The target is a DUF1795 domain-containing protein from Nocardioides.

Target sequence: MRITLPEGWLYVEEPEPDVILRAQAAHPAASGFSATLCIPVGEATAQDLIDEQREVGEALLDSLVRPDLEDLDIHDVSGRDAGYLRVAHQAEGRELITESWCWVIDGARWVVLATVDCSDYADYCDLIEDIVHSFEPPGLAMAR

Starting minibinder sequence: MEVYEYELTEEELEILRESKPKRGAFKSFAREVFAERNGGLSAEDLITKKRRYYDDDGIEIRHYTFFDENGEVIDEIELILR

All structures and binding outcomes here are computed predictions, with no experimental measurements behind them.

## Design 1: positions 49 and 62

Q: What do Lys49→Arg and Arg62→Val, on neighbouring binder strands, do to the starting design?

A: The result is expected to be a weaker binder, so the start remains the parent, the best design so far. Arg49 keeps the salt bridge to target Asp81 and adds one to Asp76, but Val62 cannot replace arginine's bridge to target Asp126. That loss may outweigh the gain, though the mutations are not tested separately.

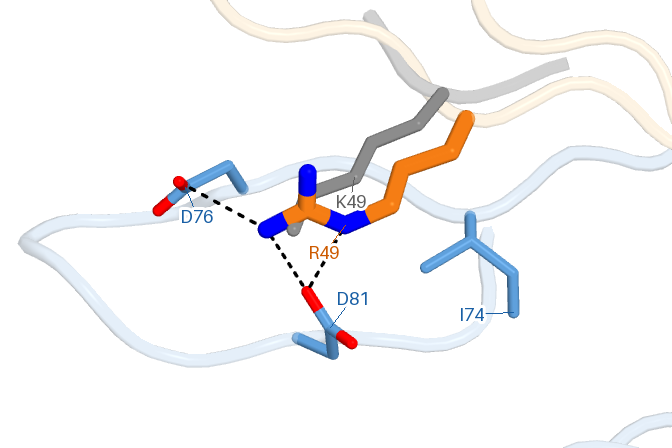
Lys49→Arg beside target Ile74, Asp76 and Asp81, with the old side chain gray, the new one orange and target residues blue. Throughout, dashed lines are the polar contacts of just the one model drawn; the text follows the consensus of the predictions, so the two can differ.

## Design 2: positions 49 and 60

Q: How does the binder fare with neutral amides, Lys49→Gln and Glu60→Asn?

A: A much weaker binder is expected. In the parent, Lys49 lies against target Ile74 and Asp76 and pairs with Asp81, while binder Glu60 sits near the like-charged target Asp126. The variant cannot be placed reliably on the target, so blaming the lost positive charge is only an inference.

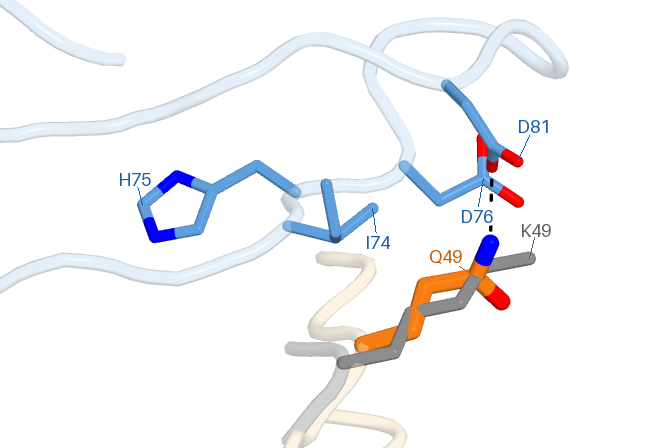
Lys49→Gln with target Ile74, His75, Asp76 and Asp81.

## Design 3: positions 20 and 49

Q: What about Lys20→Tyr in a binder loop, together with Lys49→Met?

A: This is expected to be a far weaker binder than the parent, and its position on the target is uncertain. Lys20 only grazes target Ser119, so the likelier cost is at 49, where methionine has a flexible chain but no charge to offer target Asp81.

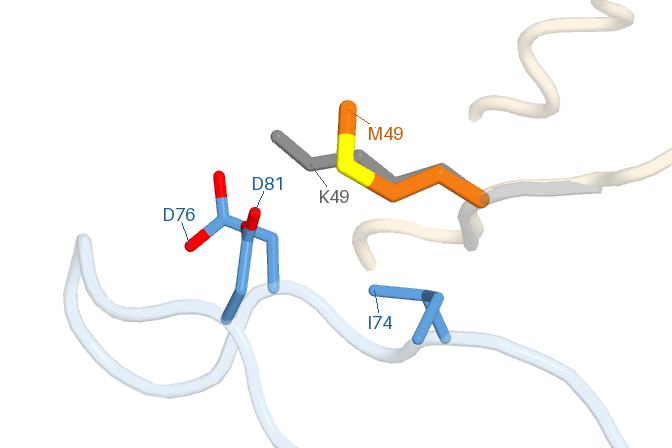
Lys49→Met, with the variant laid onto the earlier design's pose, near target Ile74, Asp76 and Asp81.

## Design 4: positions 27 and 50

Q: What happens with Lys27→Gln in the binder's second helix and Lys50→Val in its second strand?

A: The pair is expected to make a much weaker binder. The parent's Lys27 forms salt bridges with target Asp71 and Asp73, and its Lys50 with target Glu129. No dependable complex emerges for the variant, but removing positive charges that face an acidic surface is a plausible cause.

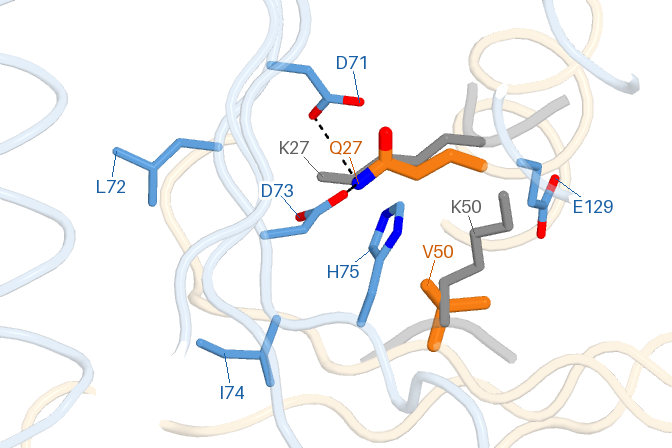
Lys27→Gln and Lys50→Val with target residues including Asp71, Asp73, His75 and Glu129.

## Design 5: position 22

Q: What does Lys22→Tyr do in the binder's second helix?

A: It is expected to give a stronger binder, which becomes the parent. Lysine's salt bridge to target Asp126 gives way to a ring resting against target Ala122 and Cys125. Covering these small side chains may be worth more than the charge pair here, even though binder Arg23 also loses its bridge to target Glu99 and its hydrogen bond to the Cys125 backbone.

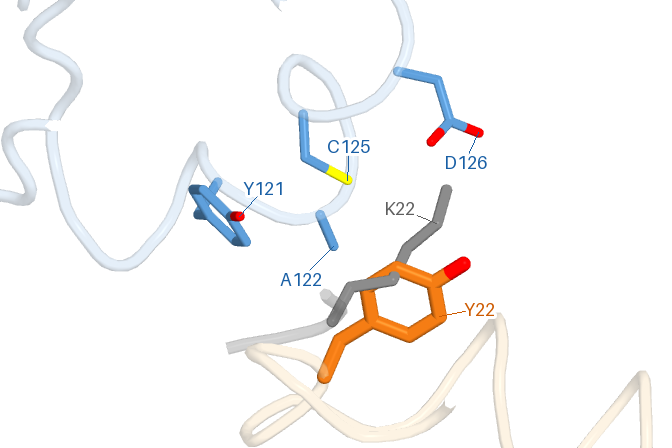
Lys22→Tyr beside target Tyr121, Ala122, Cys125 and Asp126.

## Design 6: position 23

Q: Arg23→Lys keeps the charge on this helix, so how does it compare?

A: Expect a weaker binder. In the current parent, Arg23 lies against target Glu70, Ile97 and Tyr121 and forms a salt bridge with Glu70. Lys23 merely brushes target Arg86. Charge alone seems insufficient, perhaps because arginine's flat guanidinium group offers more reach and surface.

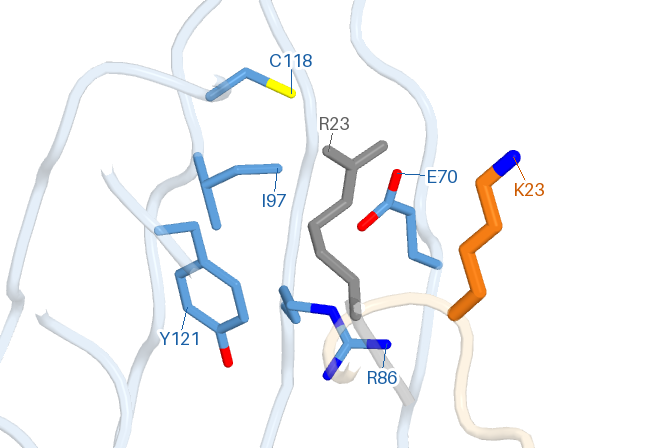
Arg23→Lys among target Glu70, Arg86, Ile97, Cys118 and Tyr121.

## Design 7: positions 50 and 51

Q: What comes of adding aromatic rings to the second strand with Lys50→Tyr and Arg51→Phe?

A: The design is expected to be a weaker binder. Tyr50 keeps the backbone hydrogen bonds to target Ile74 and Asp76 and the contact with His75, but the salt bridge to Glu129 goes. Phe51 touches target Asp76 as arginine does, now without a complementary charge. This pair alone cannot show which mutation is responsible.

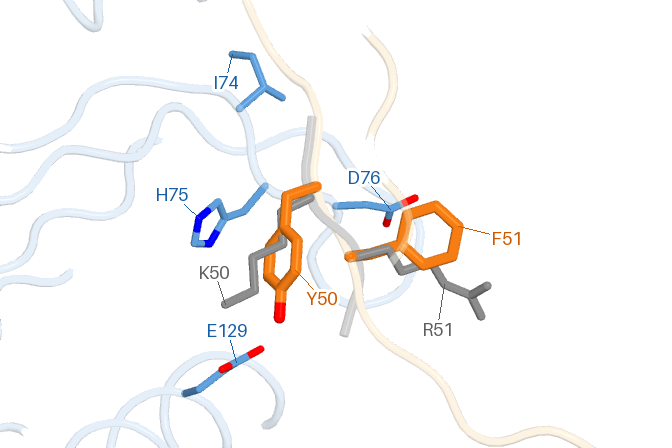
Lys50→Tyr and Arg51→Phe with target Ile74, His75, Asp76 and Glu129.

## Design 8: position 51

Q: And Arg51→Phe by itself?

A: Alone, it is expected to yield a far weaker binder. Both side chains rest against target Asp76, so the contacts do not explain the drop, though lost electrostatic attraction might. Since design 7 suffers less, Tyr50 appears to help in that background.

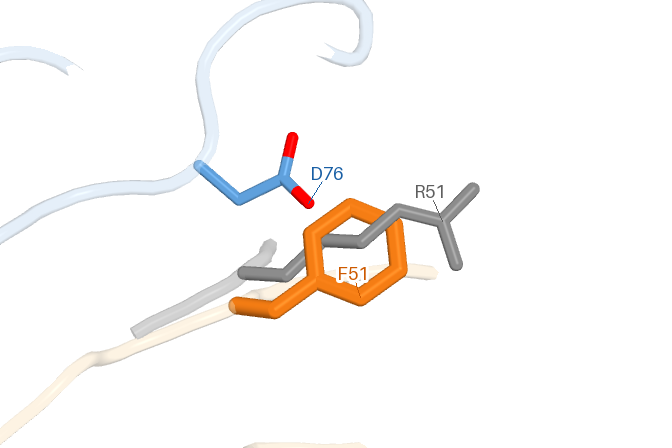
Arg51→Phe next to target Asp76.

## Design 9: position 23

Q: How does the helix respond to Arg23→His?

A: This mutation is expected to produce a weaker binder. His23 touches target Cys125 but gives up arginine's contacts with Glu70, Ile97 and Tyr121. Histidine is shorter and mostly neutral, and together with the lysine result this suggests that the site favors arginine's length and shape.

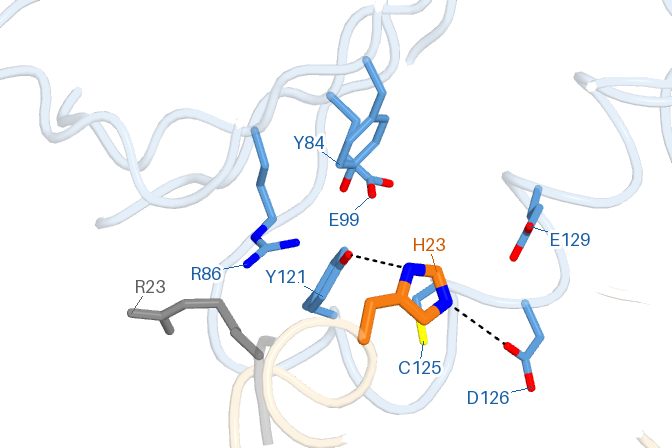
Arg23→His, with the old binder laid onto the new pose, near target residues including Tyr84, Glu99, Tyr121 and Cys125.

## Design 10: positions 48 and 51

Q: What is the effect of Thr48→Asn with Arg51→His, both on the second strand?

A: Together they are expected to make a much weaker binder. Asn48 retains the backbone hydrogen bond to target Ile74, and His51 still meets target Asp76, so the contacts offer no clear reason. As in design 8, removing the charge of Arg51 may matter, but Asn48 could contribute too.

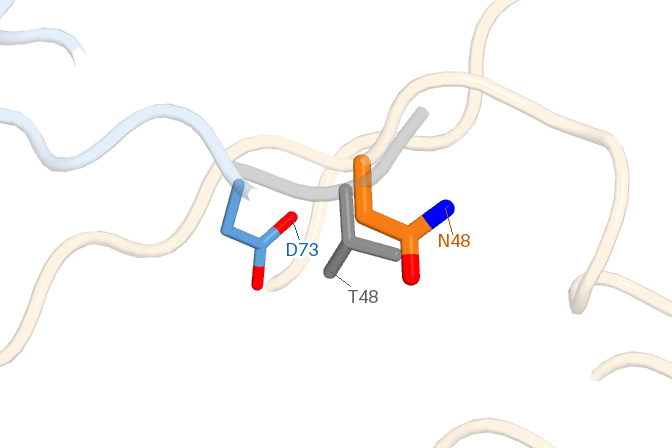
Thr48→Asn next to target Asp73.

## Design 11: position 27

Q: What follows from Lys27→Asn in the second helix?

A: A far weaker binder is expected, with no reliable placement on the target. The parent's Lys27 reaches target Asp71 and Asp73, and short, neutral asparagine cannot form those salt bridges. This single mutation points to Lys27 as an anchor, which also fits design 4.

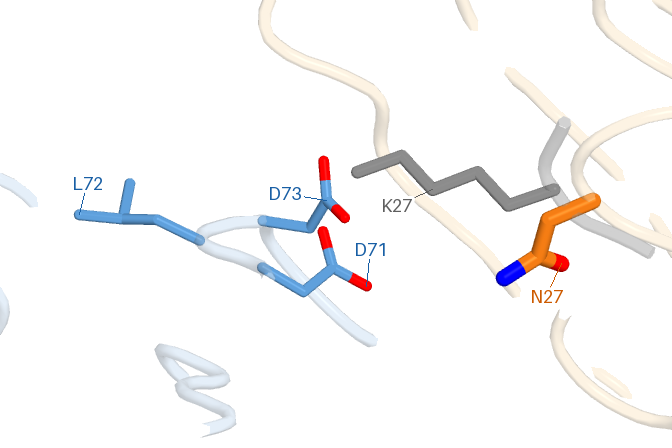
Lys27→Asn with target Asp71, Leu72 and Asp73.

## Design 12: positions 21 and 50

Q: What if Pro21→Arg in the loop accompanies Lys50→Tyr?

A: This design is expected to be a stronger binder, and both mutations join Tyr22 in the new parent. Where Pro21 has no lasting contact, Arg21 lies against target Ile97 and forms a salt bridge with Glu70, despite the nearby positive Arg86. Tyr50 keeps its backbone pairing and, unlike in design 7, leans on target Glu129 and hydrogen bonds to it.

Binder Tyr22 and Arg23 also gain hydrogen bonds, to target Asp126 and Tyr84 respectively. Neither mutation can take sole credit.

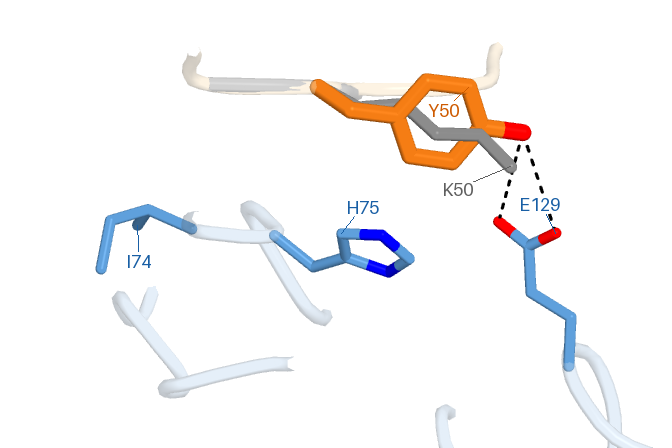
Lys50→Tyr beside target Ile74, His75 and Glu129.

## Design 13: positions 22 and 49

Q: How do the nonpolar replacements Tyr22→Leu and Lys49→Met perform?

A: They are expected to give a weaker binder. Leu22 keeps contact with target Ala122 but loses Cys125 and Asp126. Met49 stays against target Ile74, without the Asp76 contact or the Asp81 salt bridge, and binder Tyr50 lets go of target Glu129. Hydrophobic contact seems to do only part of the job.

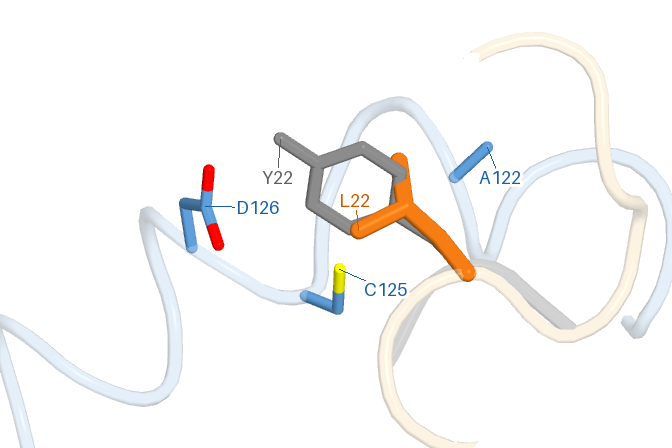
Tyr22→Leu with target Ala122, Cys125 and Asp126.

## Design 14: positions 21 and 50

Q: Where do Arg21→Tyr and Tyr50→Phe leave the binder?

A: It is expected to be a weaker binder than the parent. Tyr21 only skims the target and has no salt bridge to Glu70. Phe50 retains the backbone bonds and the contact with target His75 but, lacking a hydroxyl, no longer engages Glu129. Either lost link to an acidic side chain could account for the result.

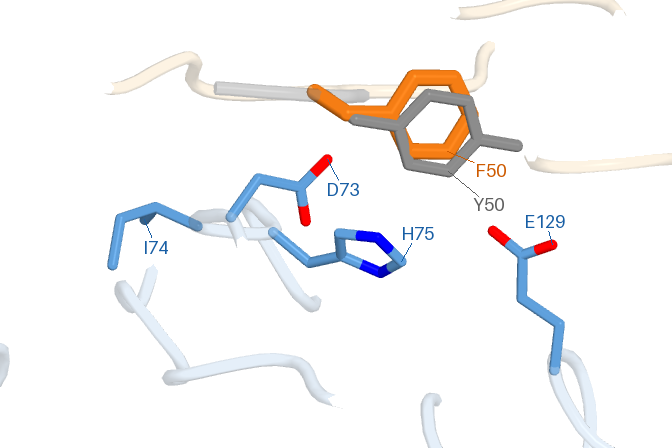
Tyr50→Phe near target Asp73, Ile74, His75 and Glu129.

## Design 15: positions 22 and 52

Q: What about Tyr22→Ser in the helix and Arg52→Leu on the second strand?

A: This is expected to be about as strong a binder as the parent, which stays in place. Ser22 makes only glancing contact with target Tyr121 and Cys125. Leu52 still touches target Glu129 but loses arginine's salt bridges to Asp126, Glu129 and Asp130. Binder Arg23 gains contact with target Trp101, yet that hardly explains why such losses are tolerated.

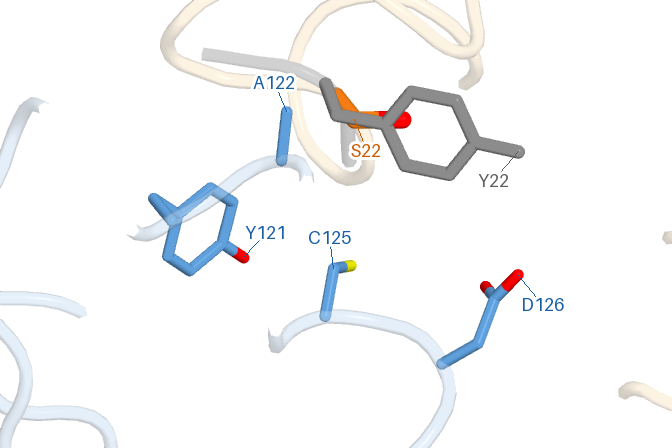
Tyr22→Ser with target Tyr121, Ala122, Cys125 and Asp126.

## Design 16: positions 20 and 22

Q: What happens when Lys20→Pro comes with Tyr22→Lys, a return to the starting residue?

A: The combination is expected to be a stronger binder and becomes the parent. Lys22 keeps contact with target Ala122 and Cys125, hydrogen bonds to the Ala122 backbone and forms a salt bridge with Asp126. It thus does more than the starting design's lysine, which has only the bridge.

Pro20 scarcely meets the target, like the lysine it replaces, but may stiffen the loop. The changed surroundings could explain the contrast with design 5, although neither mutation is isolated here.

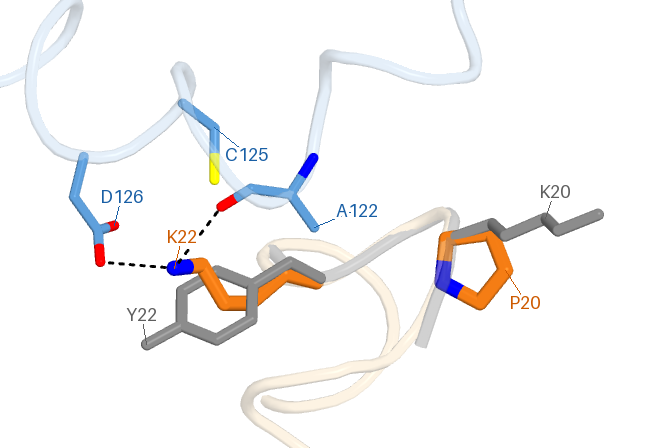
Tyr22→Lys and Lys20→Pro near target Ala122, Cys125 and Asp126.

## Design 17: positions 20 and 22

Q: How does Pro20→Lys with Lys22→Arg compare?

A: The expectation is a weaker binder. Position 20 stays at the fringe of the interface. Arg22 preserves the bonds to target Asp126 and the Ala122 backbone but no longer nestles against Ala122, and binder Arg52 loses its hydrogen bond to the target's Asp126 backbone. A looser loop, a poorer fit at 22, or both may be responsible.

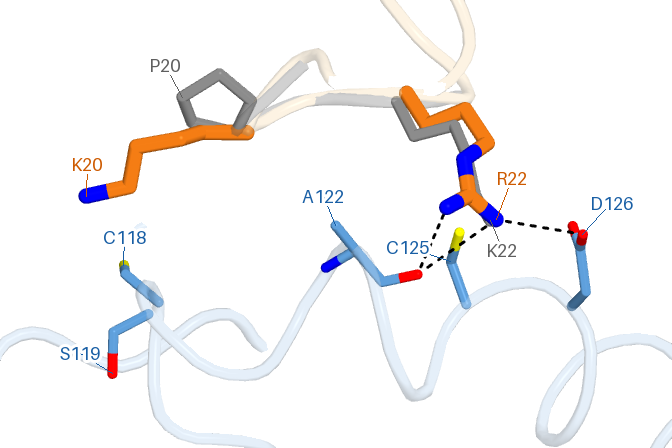
Lys22→Arg and Pro20→Lys with target Cys118, Ser119, Ala122, Cys125 and Asp126.

## Design 18: positions 19 and 22

Q: What do Ser19→Ile in the loop and Lys22→Tyr do to this parent?

A: They are expected to make it a much weaker binder. Ile19 loses serine's faint contact with target Ala122. Tyr22 swaps the salt bridge to target Asp126 for a hydrogen bond and drops the bond to the Ala122 backbone. Binder Arg23 also loses its packing against target Tyr84 and Tyr121, and binder Tyr50 its hydrogen bond to Glu129. Since Tyr22 helps in design 5, the cause may be Ile19 or the altered neighbourhood.

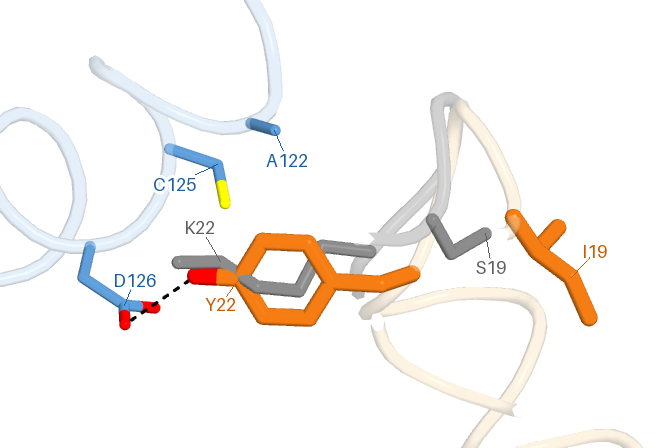
Lys22→Tyr and Ser19→Ile near target Ala122, Cys125 and Asp126.

## Design 19: position 50

Q: What is the effect of Tyr50→Ser, which keeps a hydroxyl and removes the ring?

A: Serine is expected to give a weaker binder, and the parent stands. The backbone bonds to target Ile74 and Asp76 survive, but the contacts with His75 and Glu129 disappear. The ring probably supplies both a packing surface and the reach to deliver the hydroxyl.

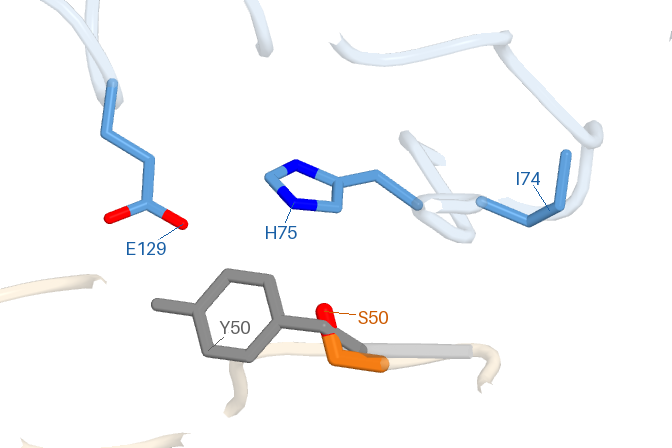
Tyr50→Ser beside target Ile74, His75 and Glu129.

## The resulting binder

Design 16 is the best overall and is expected to be a far stronger binder than the start. It carries Lys20→Pro, Pro21→Arg and Lys50→Tyr, with position 22 back at lysine.

Final sequence: MEVYEYELTEEELEILRESPRKRGAFKSFAREVFAERNGGLSAEDLITKYRRYYDDDGIEIRHYTFFDENGEVIDEIELILR

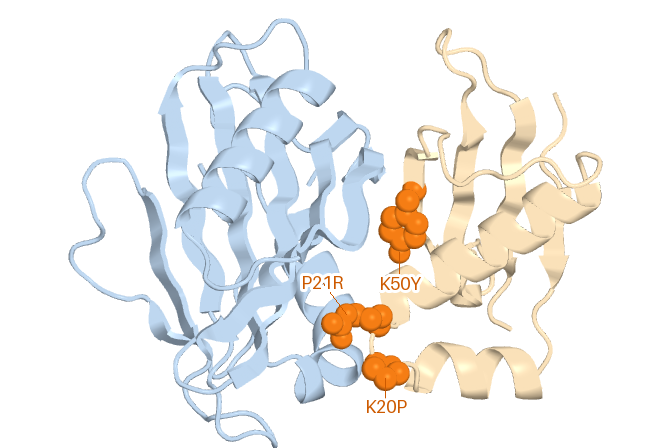
The whole final complex, with the target pale blue, the binder pale orange and side chains that differ from the start as orange spheres.

## What this target wants

The predictions favor a binder that pairs a strand with the target's and surrounds it with long, positive side chains. Binder positions 48 and 50 supply backbone hydrogen bonds to the target strand at Ile74 and Asp76. Alongside, Lys49 pairs with target Asp81, and Arg51 lies against Asp76. Tyrosine is favored at 50, where its ring meets target His75 and its hydroxyl can reach Glu129.

On the binder's helix, the clearest preferences are Lys27, facing target Asp71 and Asp73, and Arg23, which ends up among target Tyr84, Glu99, Tyr121 and Glu129. The best design also has Pro20 and an Arg21 reaching target Glu70, though each is tested only with another mutation. Position 22 depends on context: tyrosine is favored with the starting loop, while the final loop goes with a lysine that both covers target Ala122 and Cys125 and pairs with Asp126.

The predictions argue against neutralizing binder Lys27 or Arg51, shortening Arg23, or trimming Tyr50 to serine. Every design that replaces Lys49 also fares worse, though always with a second mutation. Salt bridges are not equally valuable, however: those of binder Arg52 can go, alongside Tyr22→Ser, with little predicted change.